The target is a Rieske domain-containing protein from Flavobacteriaceae, possibly just one domain of it.

Target sequence: MAMKKSILLAVLLTLFSCENDDDFNNNPFLVDISFQVILNTNLPQYADLDFPGNSVVIPNQGLRGVVVYYIGNNDYRAFELSDPNHSPNSCSTMRVNGIEATCPCPDDNFKYNIITGEPMNGGEFPMKPYRATRQGDDIIVSN

The site spans loops, strands and a short helical stretch, mixing polar, charged and nonpolar side chains. Facing it is a helical minibinder of 68 residues.

Starting binder: NEVIEELIELYERLKRLNRVLRAFFASGNYTEEEGREFLAIQRKKRRYYRRRFREALRELIRLYRESQ

Predicted structure:
């Protein structure tokens, strides 16, 4: 049964190889879901993402939508619009106005900076980040 | 160098813009309104990229002169 010790070692090595940096963004209210969306900046709804300081909301991606912000110099930020300090519910889809995302729930008024995801008024958890990368004229947003 | 990297990126965006324009109109698959809207988008992008390119080039020339 020497072969079973080799299999156990291989399994242990596989477990070490399976770690993923995305696990460090865990939030007790927001589950991780996998998705990918491609934003073609030649289309009217996404063309603003060629110009620094603009954002676009993608309502049907992520848990309750995604905001994508263009800083400039090919630096894009993407965040989940479900309030990170609520389990998703009927009021916890945040509204974007300028660089602020605000939860409209009547029990709180949490606000977040959509450039950094950081809370602006005392929320415990930051916005859930997603990956956003430009390739040619496409912005690939994923988790 | 950050300025040189920006110049290369802007040049590549302008080149791709020209390819995208040619491909779109060669396809023939668009309405008159779609064509006008597509042109407006590409004109706005071209103006922005050309302006940014001139600004970056001016900055590169300034840095070169100061390094002599």
């Amino acid at each position: 049964m020497a072969m079973k010790k080799s299999i156990l070692l291989a399994v242990l090595l596989t477990l070490f190889s399976c770690e993923n940096d995305d696990d460090f963004n865990n939030n007790p209210f927001l589950v991780d879901i996998s998705f990918q969306v491609i934003l073609n900046t030649n289309l009217p709804q996404y063309a603003d993402l060629d110009f620094p300081g603009n954002s676009v909301v993608i309502p049907n991606q992520g848990l309750r939508g995604v905001v994508v912000y263009y800083i400039g110099n090919n630096d894009y930020r993407a965040f989940e619009l479900s309030d990170p300090n609520h389990s998703p519910n009927s009021c916890s889809t945040m509204r974007v106005n300028g660089i602020e995302a605000t939860c409209p729930c009547p029990d709180d008024n949490f606000k977040y900076n959509i450039i950094t995801g950081e809370p602006m008024n005392g929320g415990e958890f930051p916005m859930k980040p997603y990956r956003a990368t430009r390739q040619g004229d496409d912005i690939i947003v994923s988790n | 160098n950050e300025v040189i990297e920006e110049l290369i990126e802007l040049y590549e965006r302008l080149k791709r813009l020209n390819r995208v324009l040619r491909a779109f109109f060669a396809s023939g698959n668009y309405t008159e309104e779609e064509g006008r809207e597509f042109l407006a988008i590409q004109r706005k992008k071209r103006r922005y990229y050309r302006r940014r390119f001139r600004e970056a080039l001016r900055e590169l020339i300034r840095l070169y002169r100061e390094s002599q």

All structures and outcomes here are computed, so experiments might show something different.

## Round 1

Q: Binder Lys45, in helix 2, hydrogen-bonds to target Thr41 and Asn42 and forms a salt bridge with Asp50, close to Arg134. Is it correct that K45R outperforms the starting design?

A: Incorrect; it is predicted to bind far worse, and no reliable complex emerges. Arginine keeps the charge, but its broader tip may not fit this polar niche.

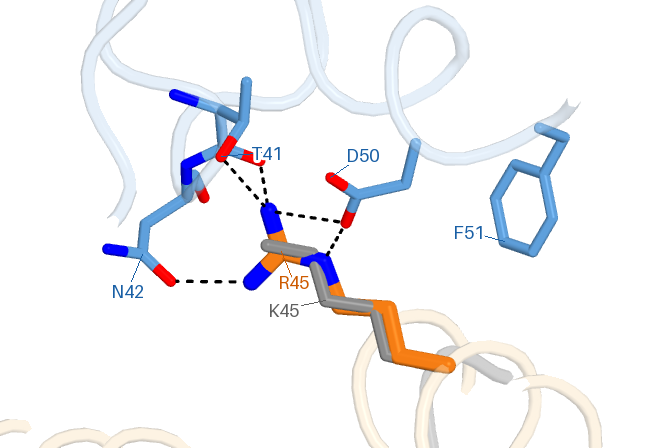
K45R (old side chain gray, new orange) beside target Thr41, Asn42, Asp50 and Phe51 (blue). In every panel, a dashed line is a polar contact in that particular model; only those that persist from model to model count as bonds in the text.

## Round 2

Q: Binder Arg16, in helix 1, contacts target Gly136 and pairs with Asp137, while Lys45 pairs with target Asp50. Is R16Y/K45R a help, a hindrance, or neither?

A: A large predicted hindrance, with the binder's placement uncertain. K45R does similar harm alone, so the tyrosine's effect is unknown.

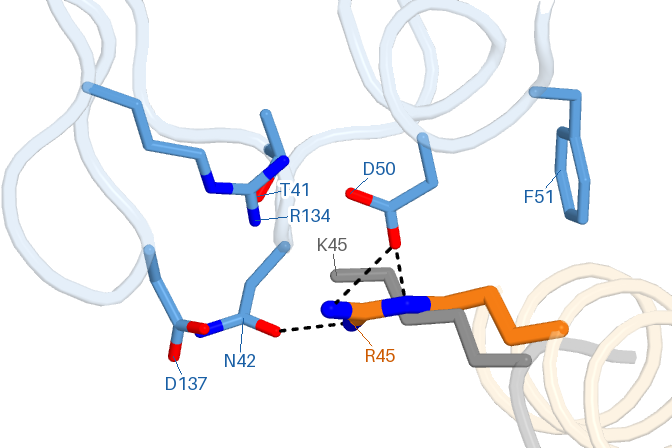
K45R near target Thr41, Asn42, Asp50, Arg134 and Asp137.

## Round 3

Q: Binder Glu37, in helix 2, rests against target Pro44. Does E37D affect binding?

A: It doesn't appear to in the prediction, and it is not kept. The shorter aspartate loses Pro44, while binder Ile41 gains target Asn42. The old contact may be minor, or offset by the new one.

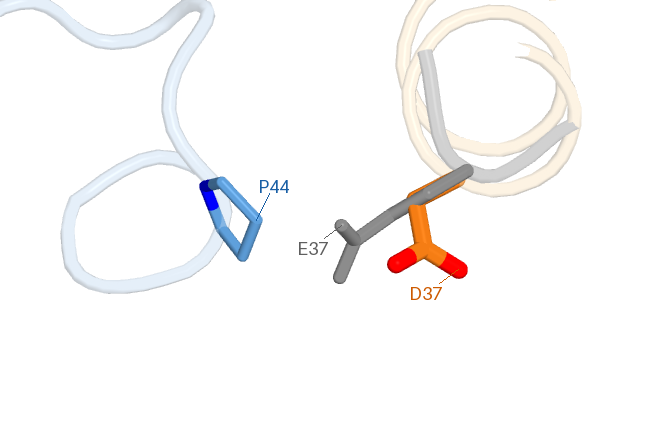
E37D beside target Pro44.

## Round 4

Q: Binder Tyr49, in helix 2, hydrogen-bonds to target Asp50. Is binding enhanced by Y49M?

A: No, predicted binding is greatly diminished, with no dependable docking arrangement. Methionine lacks the ring and hydroxyl that probably help secure Asp50.

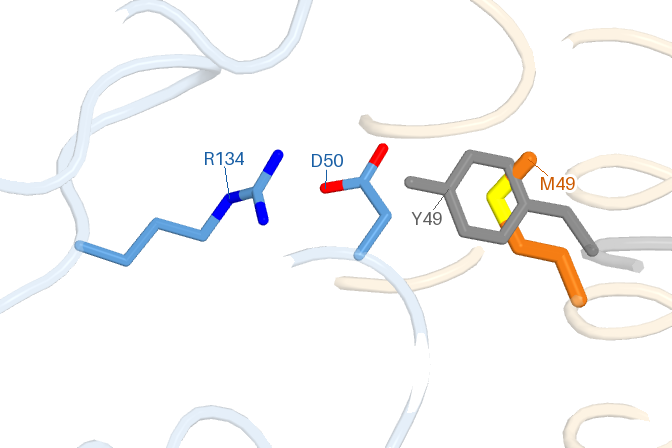
Y49M near target Asp50 and Arg134.

## Round 5

Q: Binder Ala56, in helix 2, makes no lasting target contact. Is it correct that A56L outperforms the running best?

A: Correct; it is predicted to bind better and becomes the running best. Leu56 also stays off the target, but binder Glu6 and Glu9 now meet target Asn73 and Asn74, respectively. Leucine may adjust how the helices sit together.

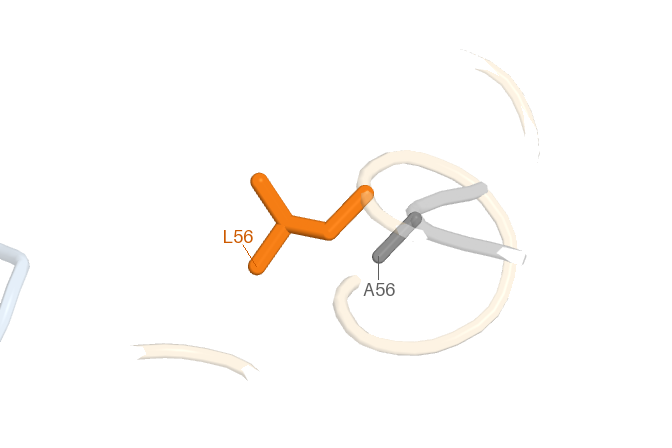
A56L, with no target residue close enough to show.

## Round 6

Q: Binder Ser67, at the end of helix 2, has no regular partner on the target. What is the verdict on S67A: help, hindrance, or neither?

A: Neither, really, by prediction. Alanine finds no partner either, which likely explains the tie. Ser67 stays.

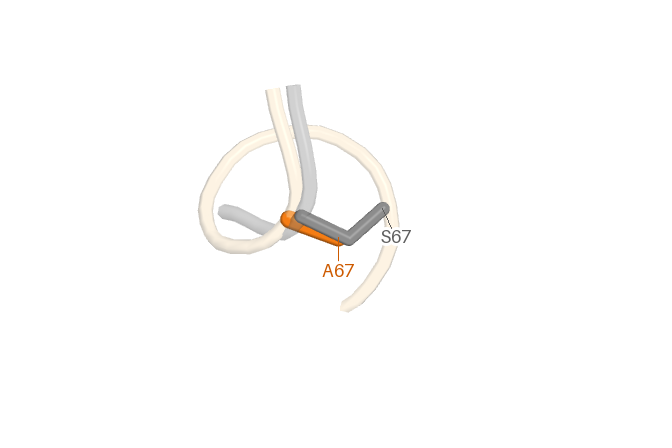
S67A, with no target residue nearby.

## Round 7

Q: Binder Arg13, in helix 1, hydrogen-bonds to target Asn74 and lies against Arg134. Binder Lys45 links target Thr41, Asn42 and Asp50. Does R13F/K45M affect binding?

A: It seems to: modelled binding weakens sharply, and the binder cannot be placed with confidence. Nonpolar side chains cannot supply the old hydrogen bonds or salt bridge, a plausible cause, though either replacement could be responsible.

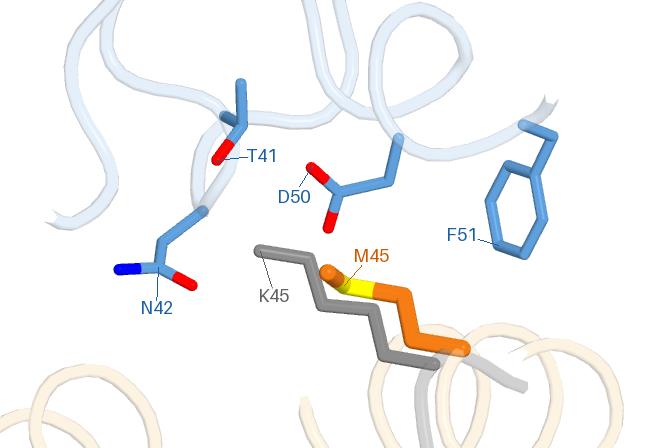
K45M, overlaid on the earlier design's pose, with target Thr41, Asn42, Asp50 and Phe51.

## Round 8

Q: Binder Glu6, in helix 1, leans on target Asn73. Is binding enhanced by E6R?

A: No, it is predicted to diminish. Arg6 still touches Asn73, but binder Glu9 no longer rests against target Asn74. The reversed charge or added bulk may unsettle this edge.

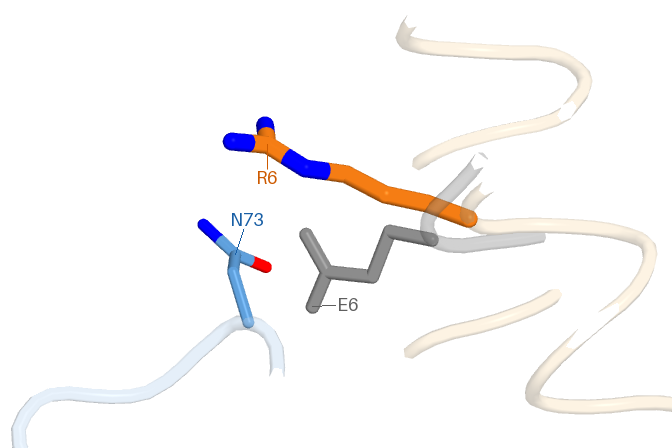
E6R beside target Asn73.

## Round 9

Q: Binder Lys45 pairs with target Asp50, and Tyr48, a turn along, covers target Phe51 and Pro52. Is it correct that K45N/Y48F outperforms the running best?

A: Incorrect; predicted binding falls far short, with no trustworthy arrangement. Phenylalanine preserves the ring, so the short, neutral asparagine is the likelier cause, but neither is tested alone.

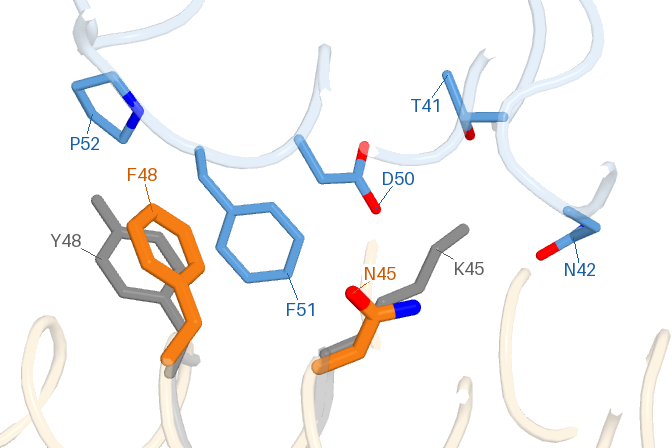
K45N/Y48F, overlaid on the earlier design's pose, with target Thr41, Asn42, Asp50, Phe51 and Pro52.

## Round 10

Q: Binder Arg13 reaches target Asn74 and Arg134, while Lys45 engages target Thr41, Asn42 and Asp50. Is R13N/K45R a help, a hindrance, or neither?

A: A major hindrance to computed binding, leaving the contacts unresolved. K45R could account for this by itself, so the cost of shortening residue 13 is unclear.

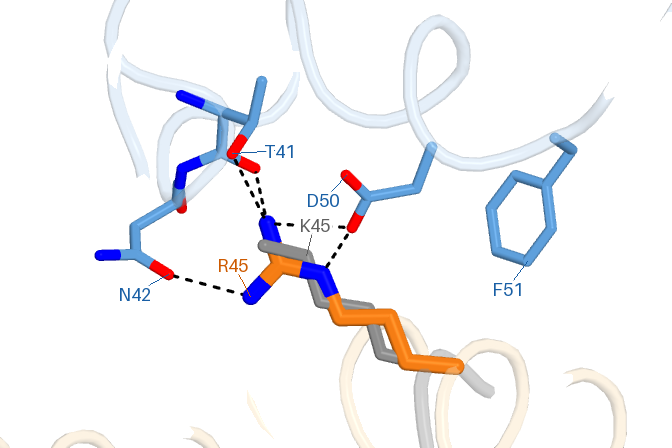
K45R among target Thr41, Asn42, Asp50 and Phe51.

## Round 11

Q: Binder Asn18, in helix 1, has no stable target contact, and Lys44, in helix 2, lies against target Phe51. Does N18Y/K44R affect binding?

A: It seems to: predicted binding improves, and both replacements join A56L in the running best. Tyr18 stays off the target, while Arg44 keeps Phe51 and adds a salt bridge to target Asp48. Binder Ile41 gains target Asn42 and Leu43. Binder Lys45 gains a salt bridge to target Asp137 but loses its hydrogen bond to the Thr41 backbone. Arginine's longer reach may explain the improvement, although Tyr18 could contribute indirectly.

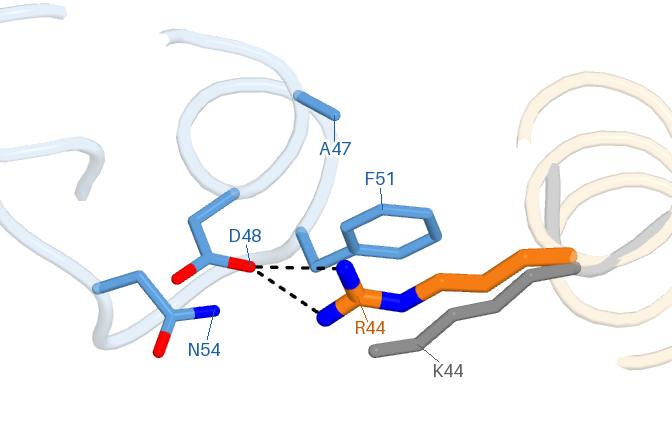
K44R near target Ala47, Asp48, Phe51 and Asn54.

## Round 12

Q: Binder Arg16 touches target Gly136 and pairs with Asp137, and Phe38, in helix 2, presses against target Asn42. Is binding enhanced by R16L/F38L?

A: No, modelled binding is diminished. Leu16 keeps both neighbours but loses the salt bridge, and Leu38 only grazes Asn42. Either loss could matter.

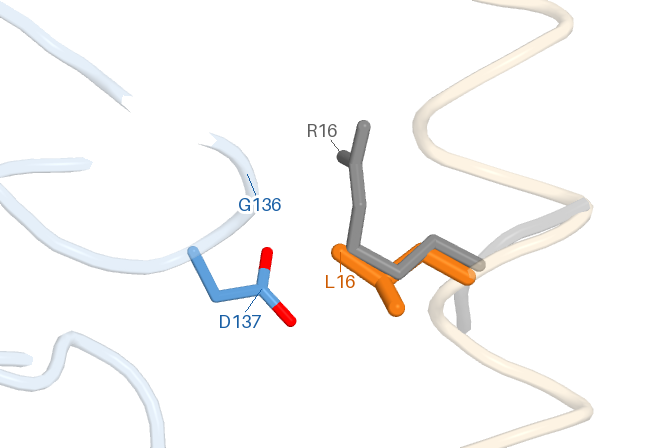
R16L beside target Gly136 and Asp137.

## Round 13

Q: Binder Phe38 still sits against target Asn42. Is it correct that F38V outperforms the running best?

A: Incorrect; it is predicted to underperform by a wide margin. Val38 loses Asn42, binder Ile41 loses target Asn42 and Leu43, and binder Lys45 sits less snugly against target Thr41 despite regaining the backbone hydrogen bond. Binder Val20 now touches Asn42. Valine seems too small to support the surrounding packing.

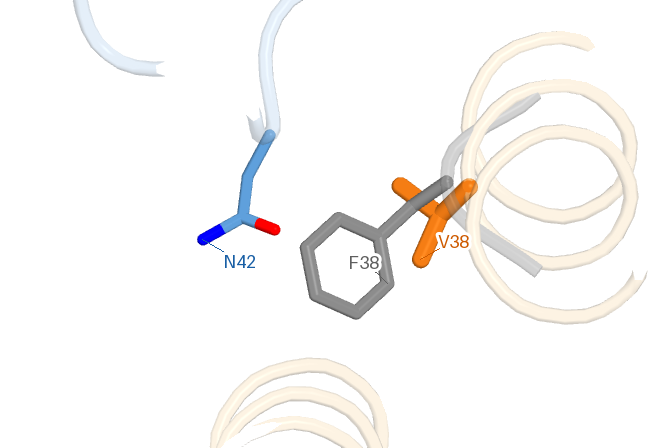
F38V beside target Asn42.

## Round 14

Q: Binder Arg13 hydrogen-bonds to target Asn74, and binder Gln42, in helix 2, to target Asn42. What is the verdict on R13Q/Q42R: help, hindrance, or neither?

A: A severe predicted hindrance, with no convincing binding geometry. Glutamine may fall short of Asn74, or arginine may crowd Asn42; the effects cannot be separated.

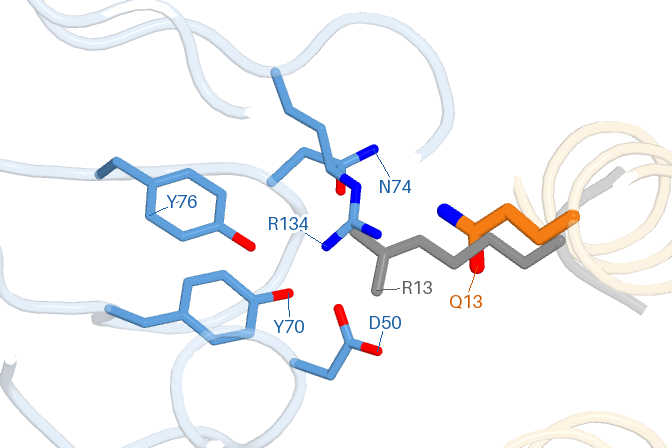
R13Q near target Asp50, Tyr70, Asn74, Tyr76 and Arg134.

## Round 15

Q: Binder Glu5 and Ala23, both in helix 1, lack persistent target contacts. Does E5R/A23Q affect binding?

A: It doesn't appear to in the model, and neither is kept. Arg5 just brushes target Asn73 and Gln23 finds no partner, probably too little to matter.

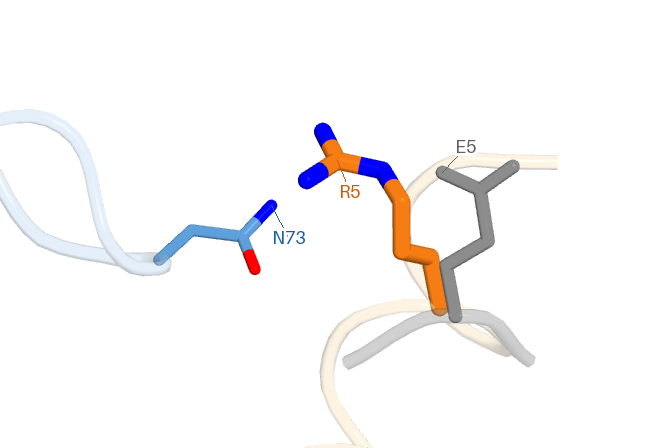
E5R near target Asn73.

## Round 16

Q: Neither binder Glu5 nor Arg51, in helix 2, consistently touches the target. Is binding enhanced by E5R/R51A?

A: No, predicted binding is essentially unaltered, and the running best stands. The likely reason is that both new side chains also stay outside the interface.

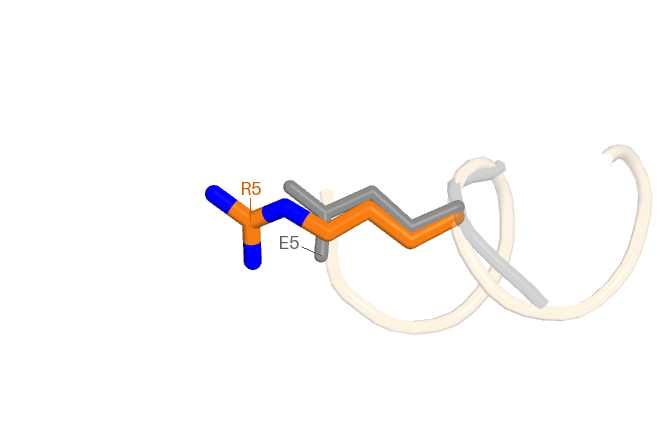
E5R, with no target residue within range.

## What the target wants

The best design is N18Y/K44R/A56L, from round 11, which is predicted to bind far better than the start and has a confidently modelled interface.

Final binder: NEVIEELIELYERLKRLYRVLRAFFASGNYTEEEGREFLAIQRRKRRYYRRRFRELLRELIRLYRESQ

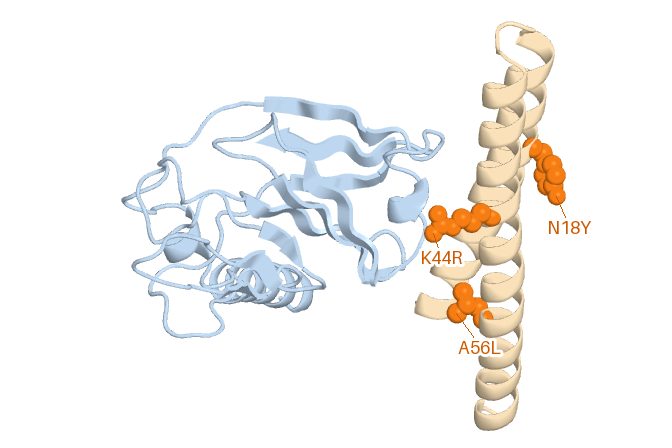
The final complex, with the target pale blue, the binder pale orange, and the N18Y/K44R/A56L side chains as orange spheres.

The predictions favor a polar centre on binder helix 2: lysine at 45 for target Thr41, Asn42, Asp50 and Asp137, tyrosine at 49 for Asp50, and probably glutamine at 42 for Asn42. Around it they favor bulky packing groups, most clearly binder Phe38 against target Asn42. Binder Ile41 covers target Leu43, Pro44 and Ala47, and binder Tyr48 covers target Phe51 and Pro52, though neither role is tested alone. Arginine at 44, introduced together with Tyr18, reaches target Asp48, and leucine at 56 appears to help indirectly.

On helix 1, the predictions favor keeping Glu6 and Glu9 by target Asn73 and Asn74. Less certainly, they favor Arg13 by target Asn74 and Arg16 by target Asp137.

They argue against arginine at 6 or 45, methionine at 49 and valine at 38. Every variant that replaces Lys45 is predicted to bind far worse, even when the positive charge is kept.